A tryptophan on a helix near the C-terminus marked one end of the binding site on the target, a CUB domain-containing protein from Ridgeia piscesae. A 79-residue minibinder was modelled against this site, and a script tried substitutions on the best design so far, called the reference. All the structures and effects on binding described here were computed, not measured in a laboratory.

Target sequence: MANTLTAQCRLMAIVLVIGHVKSQLGPCNGGTGLLTAPEGQIGRRTSSVNYDMTCQWKIEVDKGKRVGLHFSSIDIRECSRCSCGILNIYDGSKTSSPMIDSLCGNYPHDDITSSENTVFLYYEVHSGMRSGFTIEYSITSGHVVEIDQQAPPDEPADIIQFGLKIWDGVPAPVIA

Starting binder: QSEDDDDENDPDSPRGIIKSLFEILQDVREHGDKDSRDVLLDVKNAARRLAAKYPGSAKVAAAAKLIRLYARKYNRQLQ

Computed backbone of the complex, before any changes:
Amino acid sequence: MANTLTAQCRLMAIVLVIGHVKSQLGPCNGGTGLLTAPEGQIGRRTSSVNYDMTCQWKIEVDKGKRVGLHFSSIDIRECSRCSCGILNIYDGSKTSSPMIDSLCGNYPHDDITSSENTVFLYYEVHSGMRSGFTIEYSITSGHVVEIDQQAPPDEPADIIQFGLKIWDGVPAPVIA
Amino acid sequence: QSEDDDDENDPDSPRGIIKSLFEILQDVREHGDKDSRDVLLDVKNAARRLAAKYPGSAKVAAAAKLIRLYARKYNRQLQ
Repeated sequence: MANTLTAQCRLMAIVLVIGHVKSQLGPCNGGTGLLTAPEGQIGRRTSSVNYDMTCQWKIEVDKGKRVGLHFSSIDIRECSRCSCGILNIYDGSKTSSPMIDSLCGNYPHDDITSSENTVFLYYEVHSGMRSGFTIEYSITSGHVVEIDQQAPPDEPADIIQFGLKIWDGVPAPVIA
Repeated sequence: QSEDDDDENDPDSPRGIIKSLFEILQDVREHGDKDSRDVLLDVKNAARRLAAKYPGSAKVAAAAKLIRLYARKYNRQLQ
């Protein structure tokens, strides 16, 4: 009786875990990964699979806060126009929200900050392509200073000359 | 082309590439539409590649970062 009850409890626990995963569907298994903690991590270990894979995440923090994204690693197979794999980042809760960025490759990426309390991520990679990435996210408590430091300065009419002025020896005060 | 290819007008130099990326950004700002999003993606990735190629260059890092910030801004504006 004790072994039977223990086995039934283990089976129920396994079914509950499997059922919980199946009822929520994983981010890469037809569902959307929902993240509501004030900080966390999103991503996929760099790997390849033998099917076209799509993944989705929604970050929703407390209203009145913003979401900051830091790219710990990016290793998305780069082909022309990101045709082998792409990570799209939306300022809102859906792919119909304004797109903040769209990227592939394996180069560093600047931090991103949402305008409000939600960010949606869409990731797609073709069969056989080695691809992965890791994003750390956190609440940006409305401190505008860090956001302003990542925004470009007031936009000059001639950004070509402005950019070359930075190159020719004018310090880059607002980029840092 | 000269054997001394540090020429500021060399389109293949880091400065020449940076200038070309800003020229593309200026054109997108002035004439861009939703089809320009692919161009902005190419510009952003070219800036990231250039920064990766010259990791010790503060000039490349600063210019490439500015290019990526403008590309991101213009991409949002084309929504």

At the start, the binder's first helix lay against the target's Trp167, Leu164, Ile160 and Ile159. Its second helix met a more polar patch around target Glu78, Arg81 and Asp101, while its third reached from Trp167 to target Pro152 and Glu155.

The predicted outcome of the first trial, L41E with N45G and A62L, was a loss of binding. Binder Leu41 had rested against target Arg81, Cys82 and Ser102, while Asn45 and Ala62 only grazed the target. The variant could not be placed reliably. Burying a charge or loosening the second helix with glycine may have hurt, but neither was tested alone.

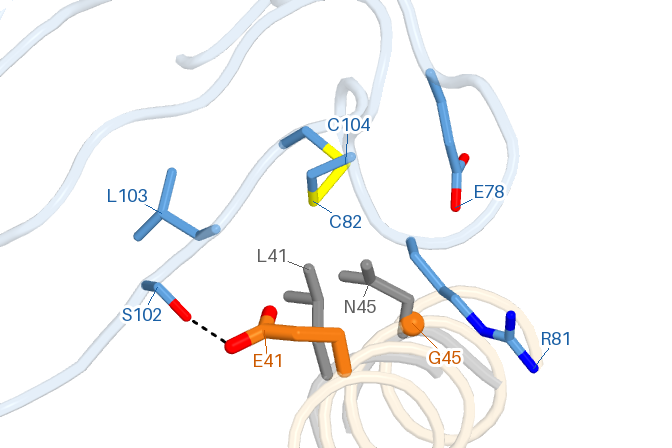
L41E and N45G near target Glu78, Arg81, Cys82 and Ser102, with old side chains in gray, new ones in orange and target residues in blue. The close-ups each come from a single predicted structure, whose polar contacts are dashed; the text follows the consensus of the predictions, so the two can differ.

The affinity of the K19R, R29Q and N45Q variant was estimated to be higher than that of the reference. Binder Arg19 touched target Ile160 as well as Leu164, and Gln29 traded a salt bridge to target Glu155 for a hydrogen bond, giving up two backbone bonds. Gln45, one carbon longer than asparagine, hydrogen-bonded to target Glu78 and the Cys104 backbone. That extra reach plausibly helped, though the credit belonged to the set, and all three substitutions were kept.

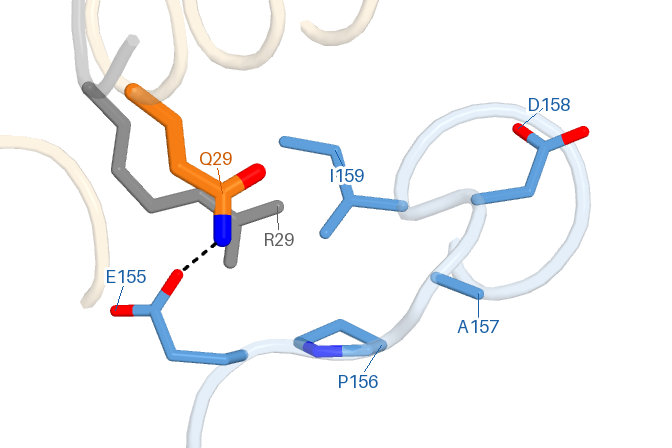
R29Q beside target Glu155, Pro156 and Ala157.

Q26Y, A62F and Y74F probably left the binder holding on just as tightly, by the prediction. Tyr26 lay on target Ile159 and Ile160 as glutamine had, Phe62 gained contact with target Ile166, and Phe74 settled against Ile159. Two hydrogen bonds disappeared elsewhere, perhaps offsetting the added packing. The reference stayed.

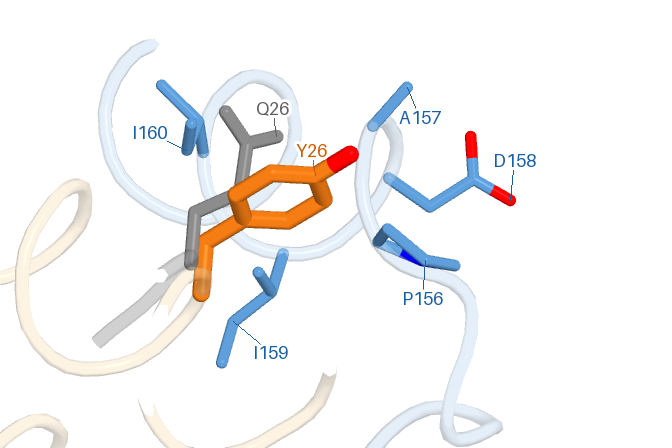
Q26Y beside target Ile159 and Ile160.

In the D38R, R49L and K59N variant, the binder's modelled hold was far weaker, and no dependable pose emerged. Binder Asp38 had sat against target Arg81, Arg49 had paired with target Glu78, and Lys59 had contacted target Trp167. A new positive charge facing Arg81, or the removal of either long basic side chain, could have been responsible.

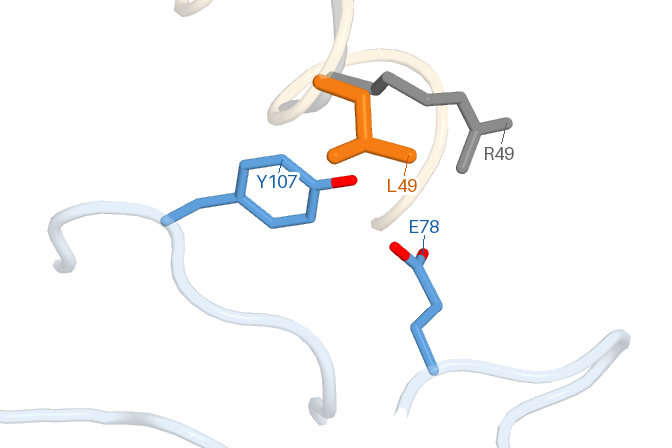
R49L, laid onto the earlier design's pose, near target Glu78 and Tyr107.

No real effect on affinity was expected from I18L. Leucine leaned on target Trp167 just as isoleucine had, suggesting that either hydrophobic shape fitted there. Binder Gln29 lost its hydrogen bond to target Glu155, and the substitution was not kept.

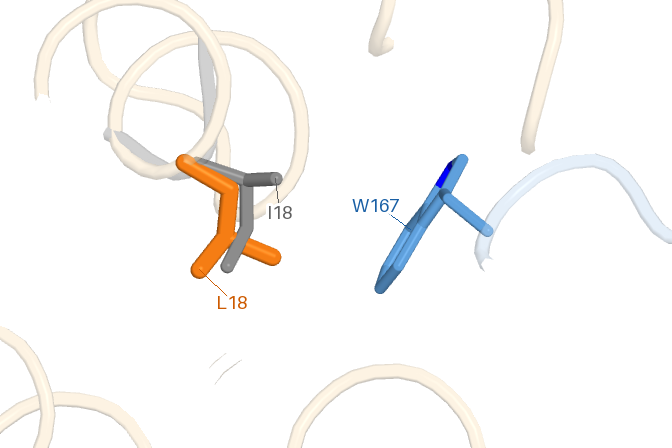
I18L against target Trp167.

The computed outcome of R49I was a large loss of binding. Binder Arg49 had formed a salt bridge with target Glu78 while lying against Tyr107, and with isoleucine the binder found no convincing placement. A shorter hydrophobic side chain cannot supply that charge pairing, which may also explain the earlier loss with leucine here.

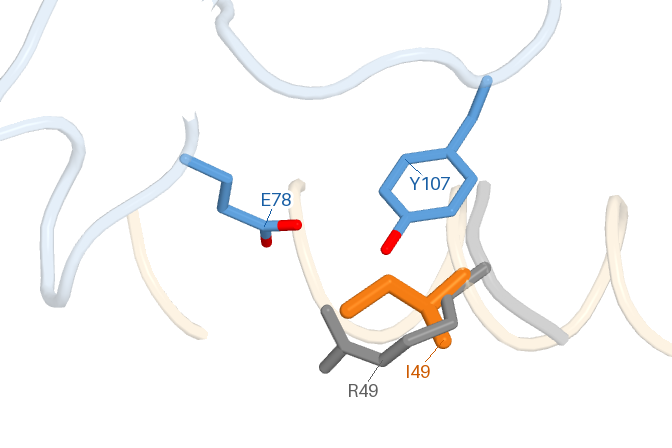
R49I near target Glu78 and Tyr107.

For I18V, K44E and Q79F together, estimated affinity fell far below that of the reference, leaving the pose uncertain. Binder Ile18 had touched target Trp167, Lys44 had paired with target Asp101, and Gln79 had bonded to the target's Met99 backbone. Setting glutamate opposite aspartate was the obvious suspect, although this trial did not isolate it.

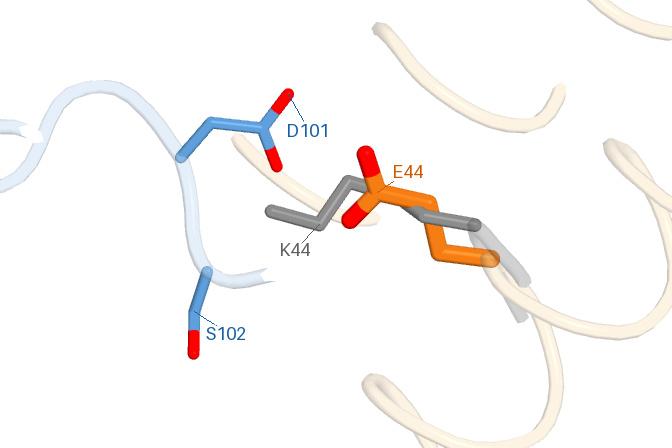
K44E facing target Asp101 and Ser102.

V60P, L66Y and N75A were predicted to leave the binder gripping more tightly. In the third helix, Leu66 had only brushed the target, whereas the larger Tyr66 nestled against target Phe162 and Ile166. Binder Pro60 preserved valine's contact with Trp167, and Ala75 gave up a faint touch on target Met99. Better filling of a hydrophobic patch was a plausible explanation, and all three entered the reference together.

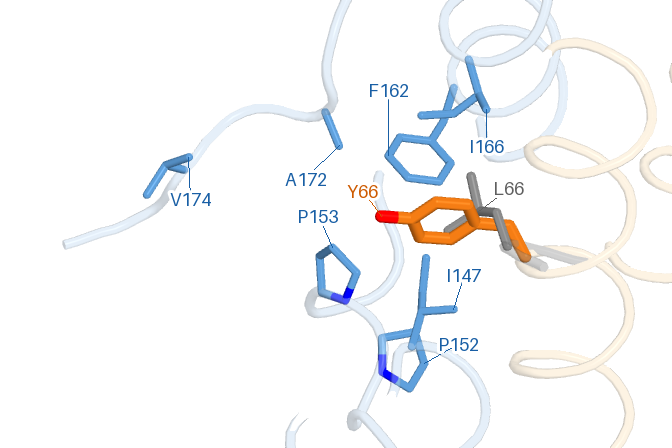
L66Y among target Pro152, Pro153, Phe162 and Ile166.

With K73E, R76G and Q79L, the binder's computed hold was weaker. Binder Lys73 had formed a salt bridge with target Glu155, Arg76 had skimmed target Pro98 and Met99, and Gln79 had hydrogen-bonded to the target backbone nearby. None of the replacements kept a steady contact, suggesting that this end of the binder had lost its anchors.

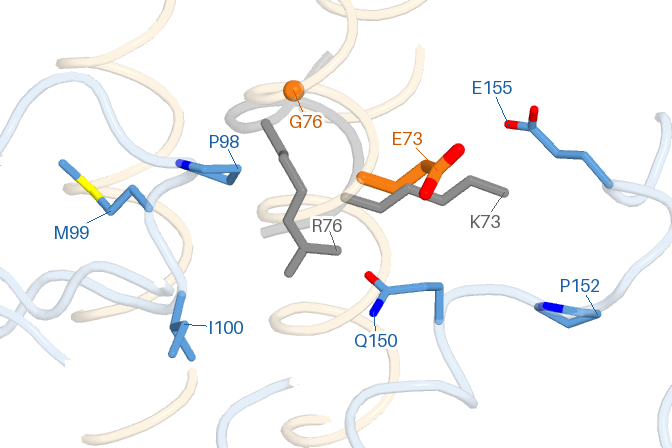
K73E and R76G near target Pro98, Met99, Pro152 and Glu155.

The predicted effect of Q26E on affinity was detrimental. Glutamate still lay against target Ile159 and Ile160, but it brought a negative charge close to target Asp158. Repulsion seemed the likely cause, since the shape hardly changed and neutral tyrosine had been tolerated here in an earlier combination.

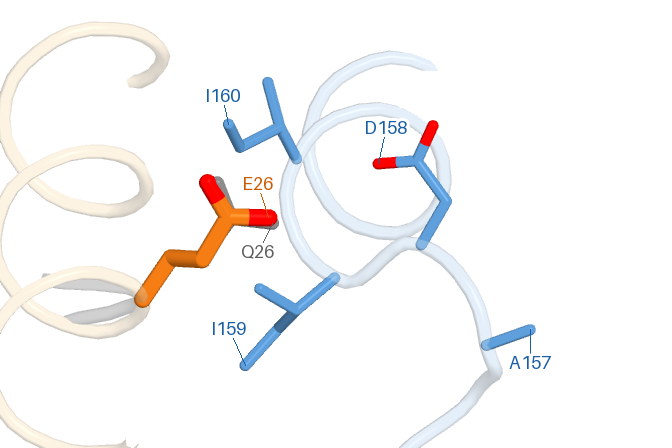
Q26E beside target Asp158, Ile159 and Ile160.

The modelled outcome of R68N, Y70I and R72Y was a loss of binding. The two binder arginines had made salt bridges to target Asp101, Asp110 and Asp148 between them, and all were lost. Ile70 retained only target Pro152 from tyrosine's broad footprint, which had included Ile159, Phe162 and a bond to the Pro153 backbone. Both charge and packing may have mattered.

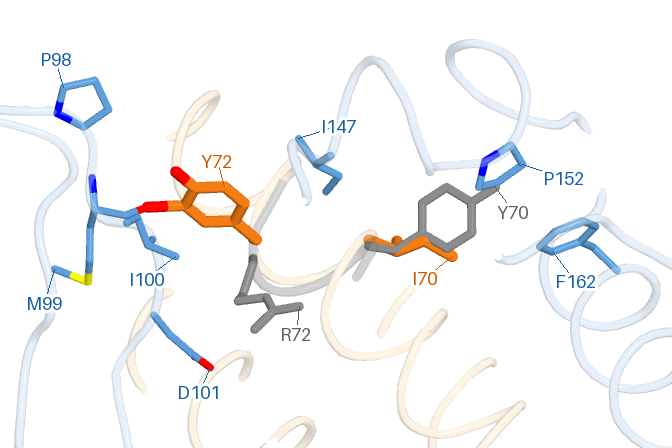
Y70I and R72Y near target Ile100, Asp101, Pro152 and Phe162.

The I67V variant's affinity was estimated to exceed that of the reference, and it was carried forward. Neither side chain at this third-helix position made steady contact with the target, and binder Gln29 stopped resting on target Glu155. The contacts did not explain the gain.

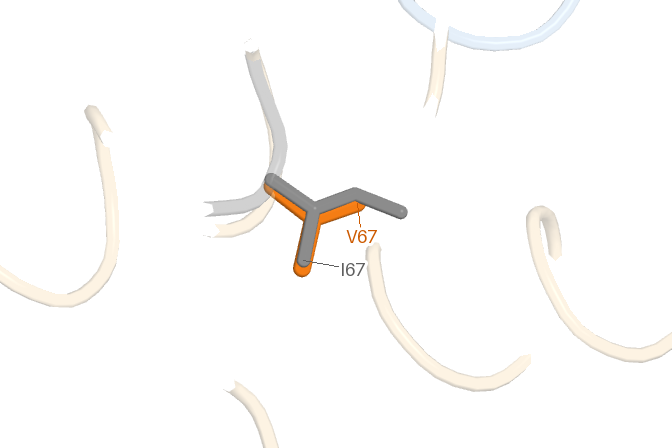
I67V, with no target residue close enough to draw.

D35N, L41I and K73R were expected to leave binding about as tight as before. Binder position 35 stayed out of contact, and Ile41 kept target Arg81 and Cys82 but lost Ser102. Arg73 exchanged the salt bridge with target Glu155 for a bond to the Pro152 backbone, while binder Gln29 and Tyr74 picked up hydrogen bonds to Glu155. These trades apparently balanced, and the reference stood.

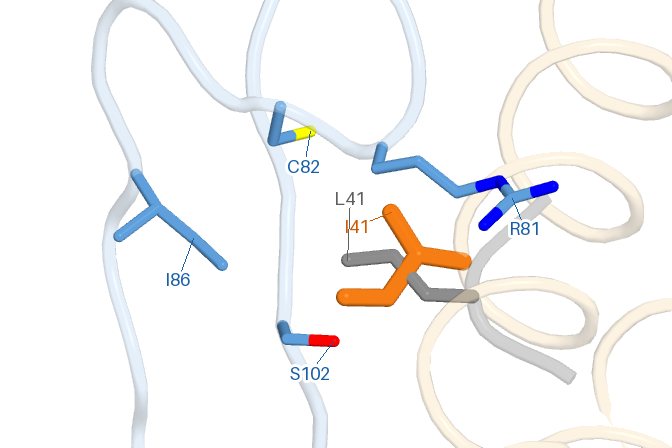
L41I near target Arg81, Cys82 and Ser102.

In the E8D variant, the predicted hold was essentially unchanged. This binder loop position had no lasting target contact with either acid, so shortening it presumably mattered little. It was not adopted.

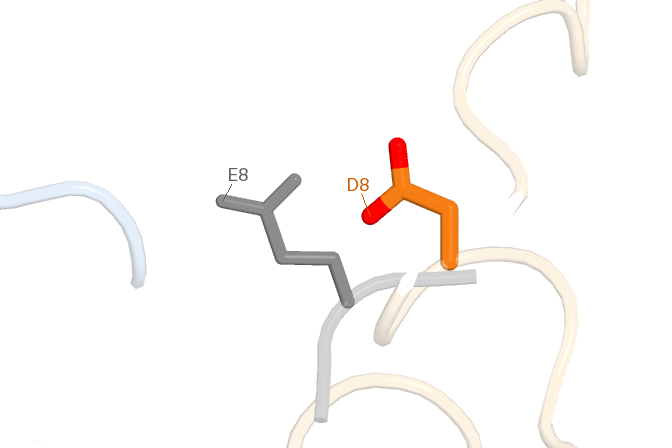
E8D, with no target residue near enough to show.

The computed effect of D5N, R48P and Y74S on affinity was severely detrimental, with no trustworthy pose. Binder Asp5 and Tyr74 had made little or no contact, but Arg48 had engaged target Asp101, Tyr107 and the Ser102 backbone. Proline there would remove those interactions and could kink the second helix, making it the likeliest, though unproven, cause.

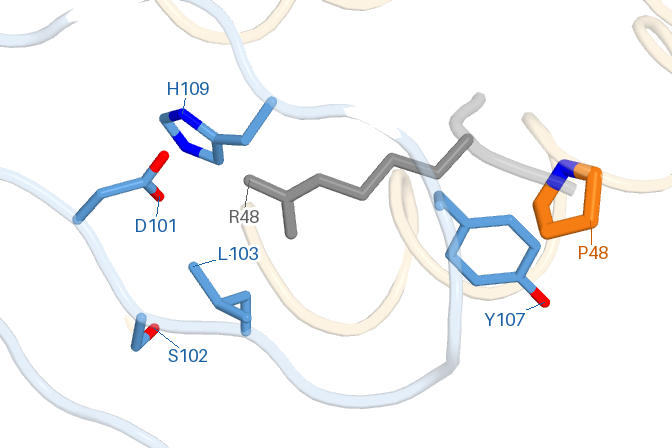
R48P, laid onto the earlier design's pose, near target Asp101, Ser102 and Tyr107.

The best design overall was the reference established by I67V, which also carried K19R, R29Q, N45Q, V60P, L66Y and N75A. It was predicted to bind far better than the start, with a confidently modelled interface.

Final binder: QSEDDDDENDPDSPRGIIRSLFEILQDVQEHGDKDSRDVLLDVKQAARRLAAKYPGSAKPAAAAKYVRLYARKYARQLQ

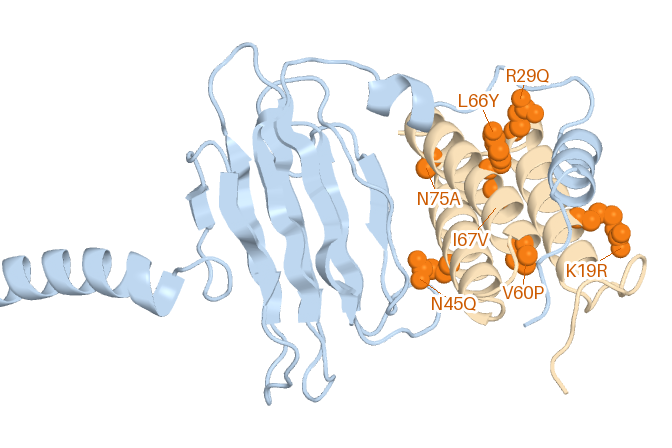
The final complex, with the target in pale blue, the binder in pale orange and side chains that differ from the start as orange spheres.

For this target, the predictions favored long, positive side chains facing its acids. The clearest case was binder Arg49 against target Glu78 and Tyr107. Combined substitutions also pointed to binder Lys44, Arg48 and Arg72 around target Asp101, Arg68 by target Asp110, and a basic residue at binder position 73. In the same polar region, binder Asp38 and Asp42 paired with target Arg81, and binder Gln45 supplied hydrogen bonds.

Along the target's helix, the favored designs offered hydrophobic surface: binder Pro14, Pro60 and isoleucine or leucine at 18 around target Trp167, binder Phe22 on target Ile159 and Ile160, and binder Tyr66 and Tyr70 over target Phe162. The predictions disfavored an aliphatic residue at binder position 49 and an acid at 26. Less certainly, they argued against acids at 41, 44 or 73, and against glycine or proline within the second helix.